# Antibody replacements against a YrdC-like domain-containing protein

The target is a YrdC-like domain-containing protein from Campylobacterales.

Target sequence: MEQVILAQTDTTVGFLSQSPQRLQQIKMRDTAKPFLKVYADFKMLRKDIRIPPIHKRRVRYARKTTFIVKDQAFRYVDEPNHSRLIKKYGWLYSTSANESGKNYDETFCQAFSDLIIEDYRGLSEKSASKIFRLTPSKIKQLR

Starting antibody Fv, numbered sequentially along each chain: VH: QVQLVQSGAEVKKPGASVKVSCKAFGYTSTLYGIHWVRQAPGQGLEWVGWINMNNGYTNYAQKFQGRVTMTRDTSISTAYMELSRLRSDDTAVYYCARFDMEKIKLDIWGQGTMVTVSS VL: DIQMTQSPSSVSASVGDRVTIACRASESVVKSLNWYQQRPGKAPQLLIYAASKLQSGVPSRFSGSGSGTDFTLTINSLQPEDFATYYCQQFIRARATFGGGTKLEIK

All structures and binding outcomes here come from computer predictions of the interface, and none has been checked by experiment.

## CDR-L3 and CDR-H2

Round 1. What does the replacement light F91V do to the starting design, our first reference?

Result: Computed binding goes down sharply. In the reference, meaning the best design so far, light F91 of CDR-L3 rests against target A111 and F112 at the end of a helix. With valine, the antibody cannot be placed reliably on the target. This short, branched side chain probably cannot cover the hydrophobic surface that the ring reaches, and F91 stays.

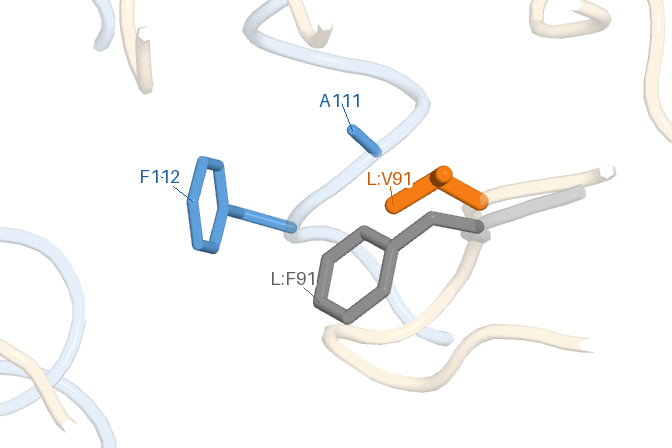
Light F91V beside target A111 and F112, with the old side chain in gray, the new one in orange and target residues in blue. The close-ups each come from a single predicted structure, whose polar contacts are dashed; a bond that most other predictions lack is treated as absent in the text.

Round 2. How does light F91Y, which keeps the aromatic ring, compare?

Result: Predicted affinity is far lower. Tyrosine adds only a hydroxyl to the ring that meets target A111 and F112, yet no dependable complex emerges. The site may lack the room or the hydrogen-bond partner that a hydroxyl needs. The reference is unchanged.

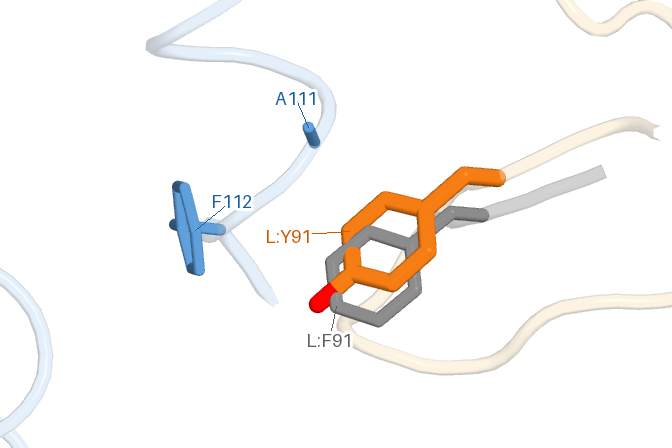
Light F91Y with target A111 and F112.

Round 3. What happens when heavy N55G removes a side chain from CDR-H2?

Result: Computed binding goes up. Heavy N55 lies against target Q24 and hydrogen-bonds to its backbone, whereas glycine has no lasting contact with the target. Elsewhere, light V30 picks up target T107 and heavy I104 loses target A111. These contacts do not readily explain the gain, though glycine's flexibility may let the loop settle more comfortably. Heavy N55G is carried forward in the new reference.

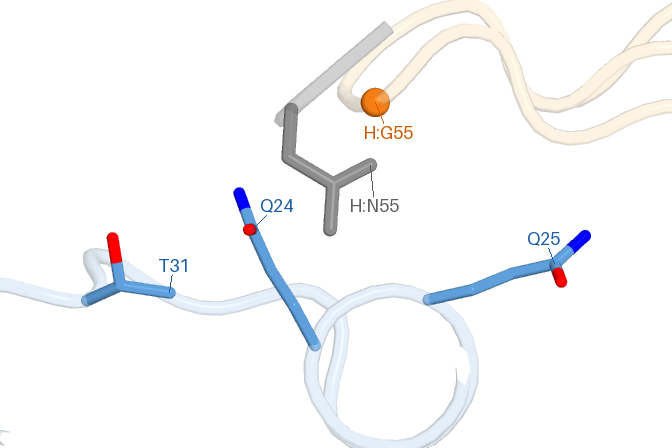
Heavy N55G with target Q24, Q25 and T31.

Round 4. How does a flexible hydrophobic side chain fare in light F91M?

Result: The variant has much lower predicted affinity than the reference and is set aside. The ring's packing against target A111 and F112 gives way to an uncertain binding arrangement. Taken with valine and tyrosine, methionine suggests that this position needs both the flat shape and the nonpolar edge of phenylalanine.

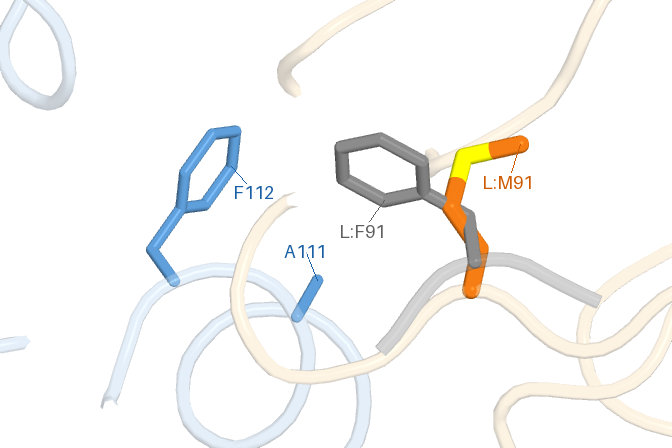
Light F91M next to target A111 and F112.

## The light-chain loops near target Q110

Round 5. What follows when light R93W exchanges a positive charge for a large ring?

Result: There is a steep fall in computed binding. Light R93 makes backbone-to-backbone hydrogen bonds with target Q110 and A111 and lies against target D114. The tryptophan variant has no trustworthy placement, so its contacts cannot be read. A flexible, positive side chain plausibly suits the neighborhood of acidic D114 better than a rigid indole does. R93 is kept.

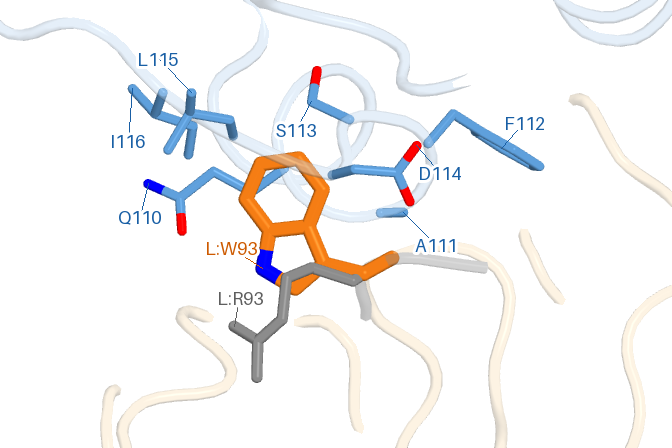
Light R93W, laid onto the earlier design's pose, with target residues Q110 through I116.

Round 6. What is the effect of light V30G in CDR-L1?

Result: Predicted affinity is about the same. Light V30 touches target E106, T107 and Q110 along the helix, while glycine only grazes Q110. Light I92 loses its packing and light R93 its backbone hydrogen bond with target Q110, and heavy N52 no longer rests on target Q25.

In exchange, heavy Y57 gains packing and a hydrogen bond with target Q24, and heavy I104 reaches target A111. The gains may offset the losses. The reference retains V30.

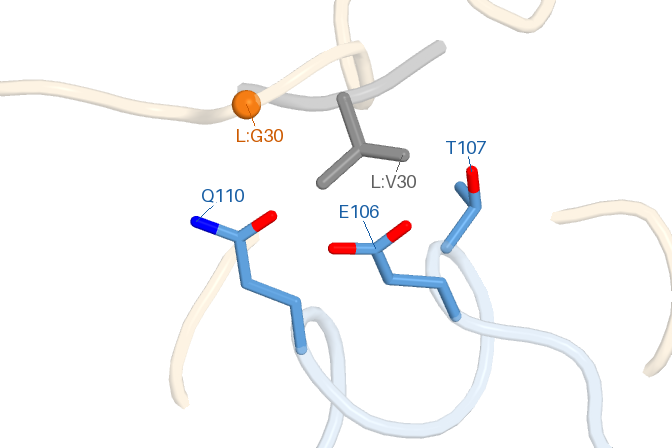
Light V30G with target E106, T107 and Q110.

Round 7. How does the interface respond to light I92W?

Result: Computed binding drops a long way. Light I92 sits against target Q110, and with tryptophan in its place the prediction settles on no reliable complex. The larger ring may crowd the helix or disturb the neighboring CDR-L3 residues that hold it. I92 stays.

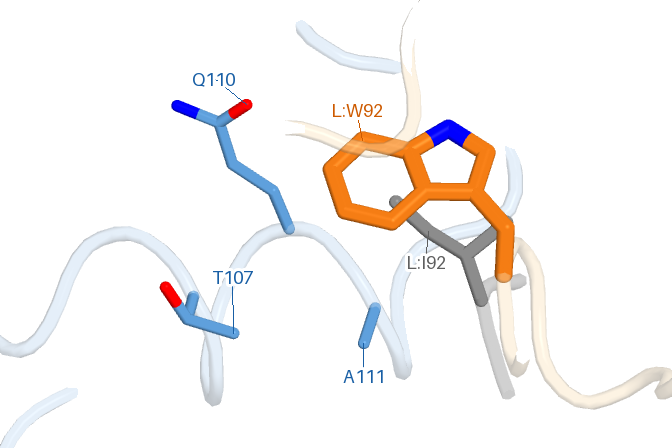
Light I92W beside target T107, Q110 and A111.

## CDR-H3 and CDR-L3 around target A111 and F112

Round 8. What does heavy I104Y do in CDR-H3?

Result: It leaves predicted affinity far lower. Heavy I104 fits against target T107, F108 and F112, a largely hydrophobic face of the helix. No convincing bound structure is obtained with tyrosine, whose long, rigid ring may not fit between the loop and that face. The reference keeps I104.

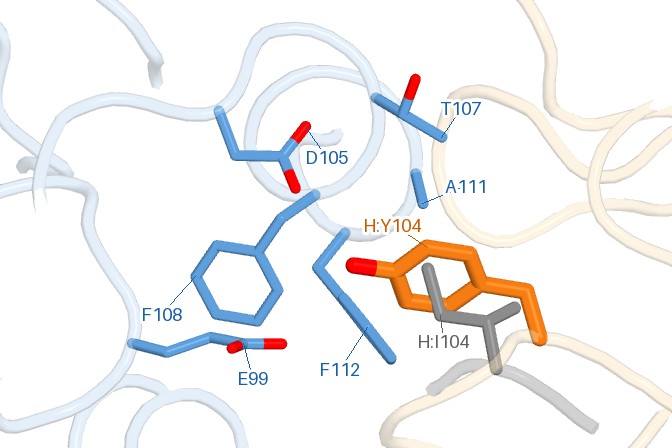
Heavy I104Y with target E99, D105, T107, F108, A111 and F112.

Round 9. What comes of removing a methyl group with light A94G?

Result: Computed binding holds roughly level. Alanine and glycine make the same backbone-to-backbone hydrogen bond with target A111, an interaction that needs no side chain. Heavy E102 also comes near the like-charged target E99, with no evident net cost. The methyl group seems to contribute little, and the reference stays as it is.

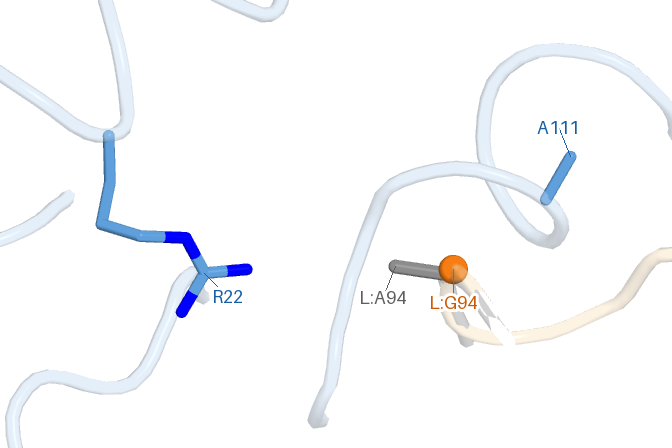
Light A94G with target R22 and A111.

Round 10. What comes of adding a large ring at the same position with light A94W?

Result: Predicted affinity is much higher. Light W94 keeps the backbone bond to target A111, adds a hydrogen bond to the backbone of target F112, and nestles against target Q25, I26, F112 and S113. Further hydrogen bonds link heavy N52 and the heavy Y57 backbone to target Q25, and the light K31 backbone to target T107.

The indole appears to fill a space between two target helices that alanine leaves open. Its broad nonpolar face and its NH group suit a site that offers both hydrophobic side chains and backbone oxygen. Light A94W joins heavy N55G in the reference.

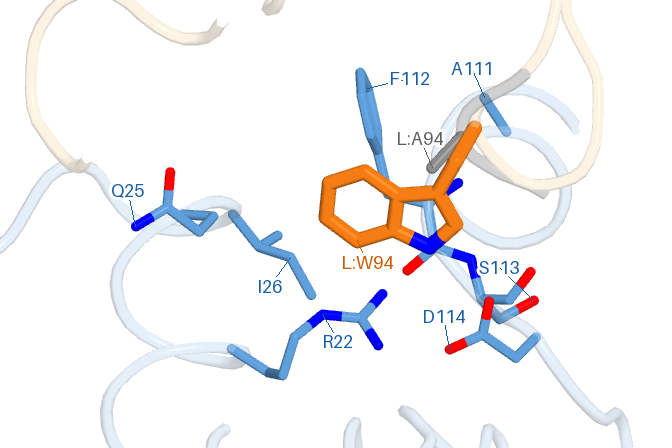
Light A94W among target R22, Q25, I26 and A111 through D114.

## The heavy-chain loops

Round 11. How does heavy F99W, one aromatic residue for another, compare?

Result: Computed binding is essentially unchanged. Heavy F99 in CDR-H3 leans on target F112, whereas tryptophan only brushes it. The larger ring brings no extra packing, but the position seems able to accommodate it. F99 remains in the reference.

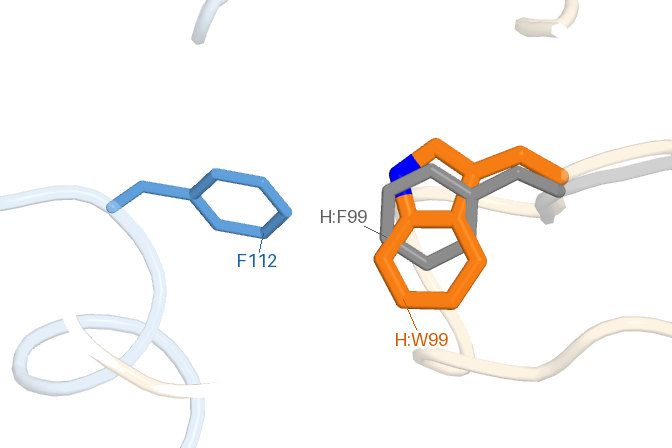
Heavy F99W next to target F112.

Round 12. What happens when heavy G56N adds a polar side chain to CDR-H2?

Result: Predicted affinity stays about where it is. Glycine has a faint contact with target Q25, and asparagine has similarly faint ones with target M1 and Q21. Heavy M53 gains packing against target Q25 and M28, and heavy M101 against target Q25. Meanwhile, heavy N52 loses its hydrogen bond to the backbone of target Q25, and the heavy Y57 backbone loses its bond to that residue. This looks like an even trade of hydrogen bonding for packing, and the replacement is not carried forward.

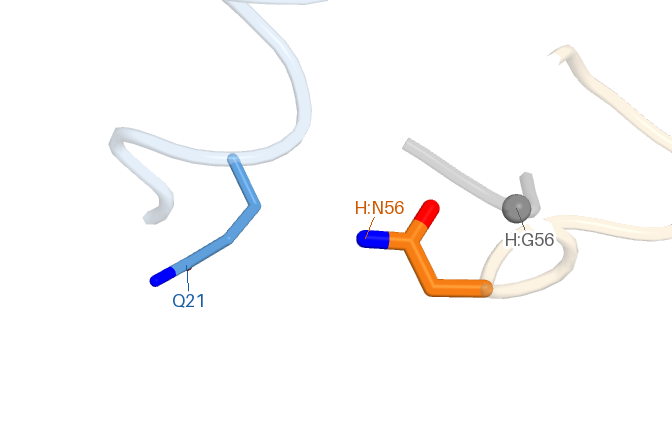
Heavy G56N with target Q21.

Round 13. What is the effect of introducing a charge with heavy I104R?

Result: Computed binding goes down. Arginine keeps isoleucine's contacts with target T107, F108 and F112 and adds target A111. However, the heavy Y57 backbone loses its hydrogen bond to target Q25, and light W94 loses touch with target S113.

Arginine's flexible chain may fit where tyrosine's ring does not, but holding a charge against a hydrophobic face probably carries a cost. Touching more residues need not mean a better fit, and I104 is kept.

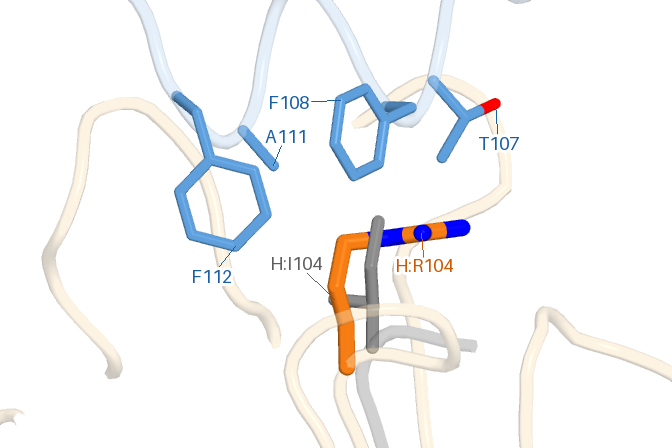
Heavy I104R with target T107, F108, A111 and F112.

## CDR-L3 near target R22 and D114

Round 14. How does an acidic side chain fare in light W94D?

Result: Predicted affinity ends up far lower. Aspartate forms a salt bridge with target R22, keeps the backbone bond to target A111 and still touches target F112. It gives up the packing against target Q25, I26 and S113 and the hydrogen bond to the F112 backbone, and it sits close to the negative charge of target D114. Heavy N52 also loses a hydrogen bond to target Q25. The salt bridge apparently cannot repay the lost contacts and the likely repulsion, so W94 stays.

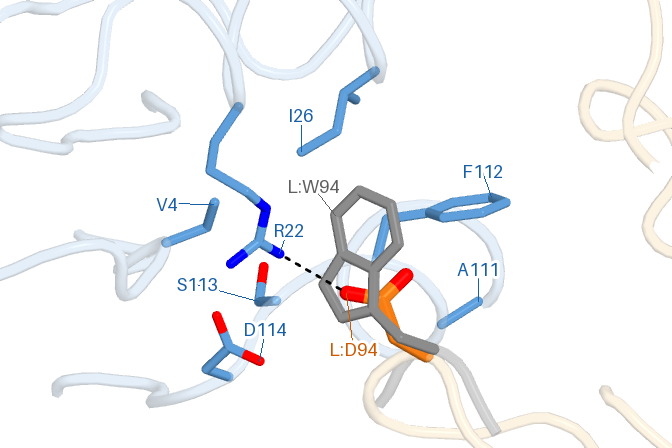
Light W94D among target V4, R22, I26 and A111 through D114.

## The interface as a whole

The best design in the series is heavy N55G + light A94W. Its predicted affinity is far higher than that of the starting design, and its interface is modelled with moderate confidence.

Final sequence: VH: QVQLVQSGAEVKKPGASVKVSCKAFGYTSTLYGIHWVRQAPGQGLEWVGWINMNGGYTNYAQKFQGRVTMTRDTSISTAYMELSRLRSDDTAVYYCARFDMEKIKLDIWGQGTMVTVSS VL: DIQMTQSPSSVSASVGDRVTIACRASESVVKSLNWYQQRPGKAPQLLIYAASKLQSGVPSRFSGSGSGTDFTLTINSLQPEDFATYYCQQFIRWRATFGGGTKLEIK

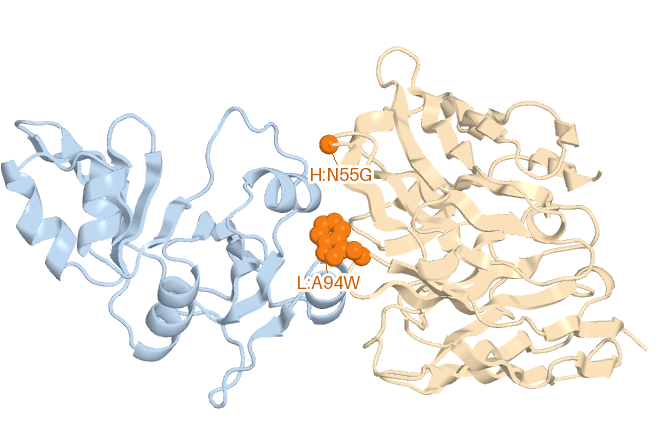
The whole final complex, with the target in pale blue, the antibody in pale orange and the replacements heavy N55G + light A94W as orange spheres.

The predictions favor a binder that surrounds target F112 with well-fitted hydrophobic side chains: heavy W50, F99, M101 and I104, and light F91 and W94. Among the residues tried, they prefer phenylalanine at light 91, isoleucine at heavy 104 and tryptophan at light 94, where the ring also reaches target Q25 and I26. Heavy 99 accepts phenylalanine or tryptophan, while heavy W50 and M101 are not varied.

Around this core, the backbone of light R93 and W94 hydrogen-bonds to the helix end at target Q110 and A111, and heavy N52 and Y57 hold target Q25. Glycine is favored over asparagine at heavy 55. Light 30 and heavy 56 tolerate the replacements tried.

The predictions argue against valine, methionine or tyrosine at light 91, tryptophan at light 92 or 93, tyrosine or arginine at heavy 104, and aspartate at light 94. Added bulk raises computed binding only at light 94, where the target appears to have a space to fill.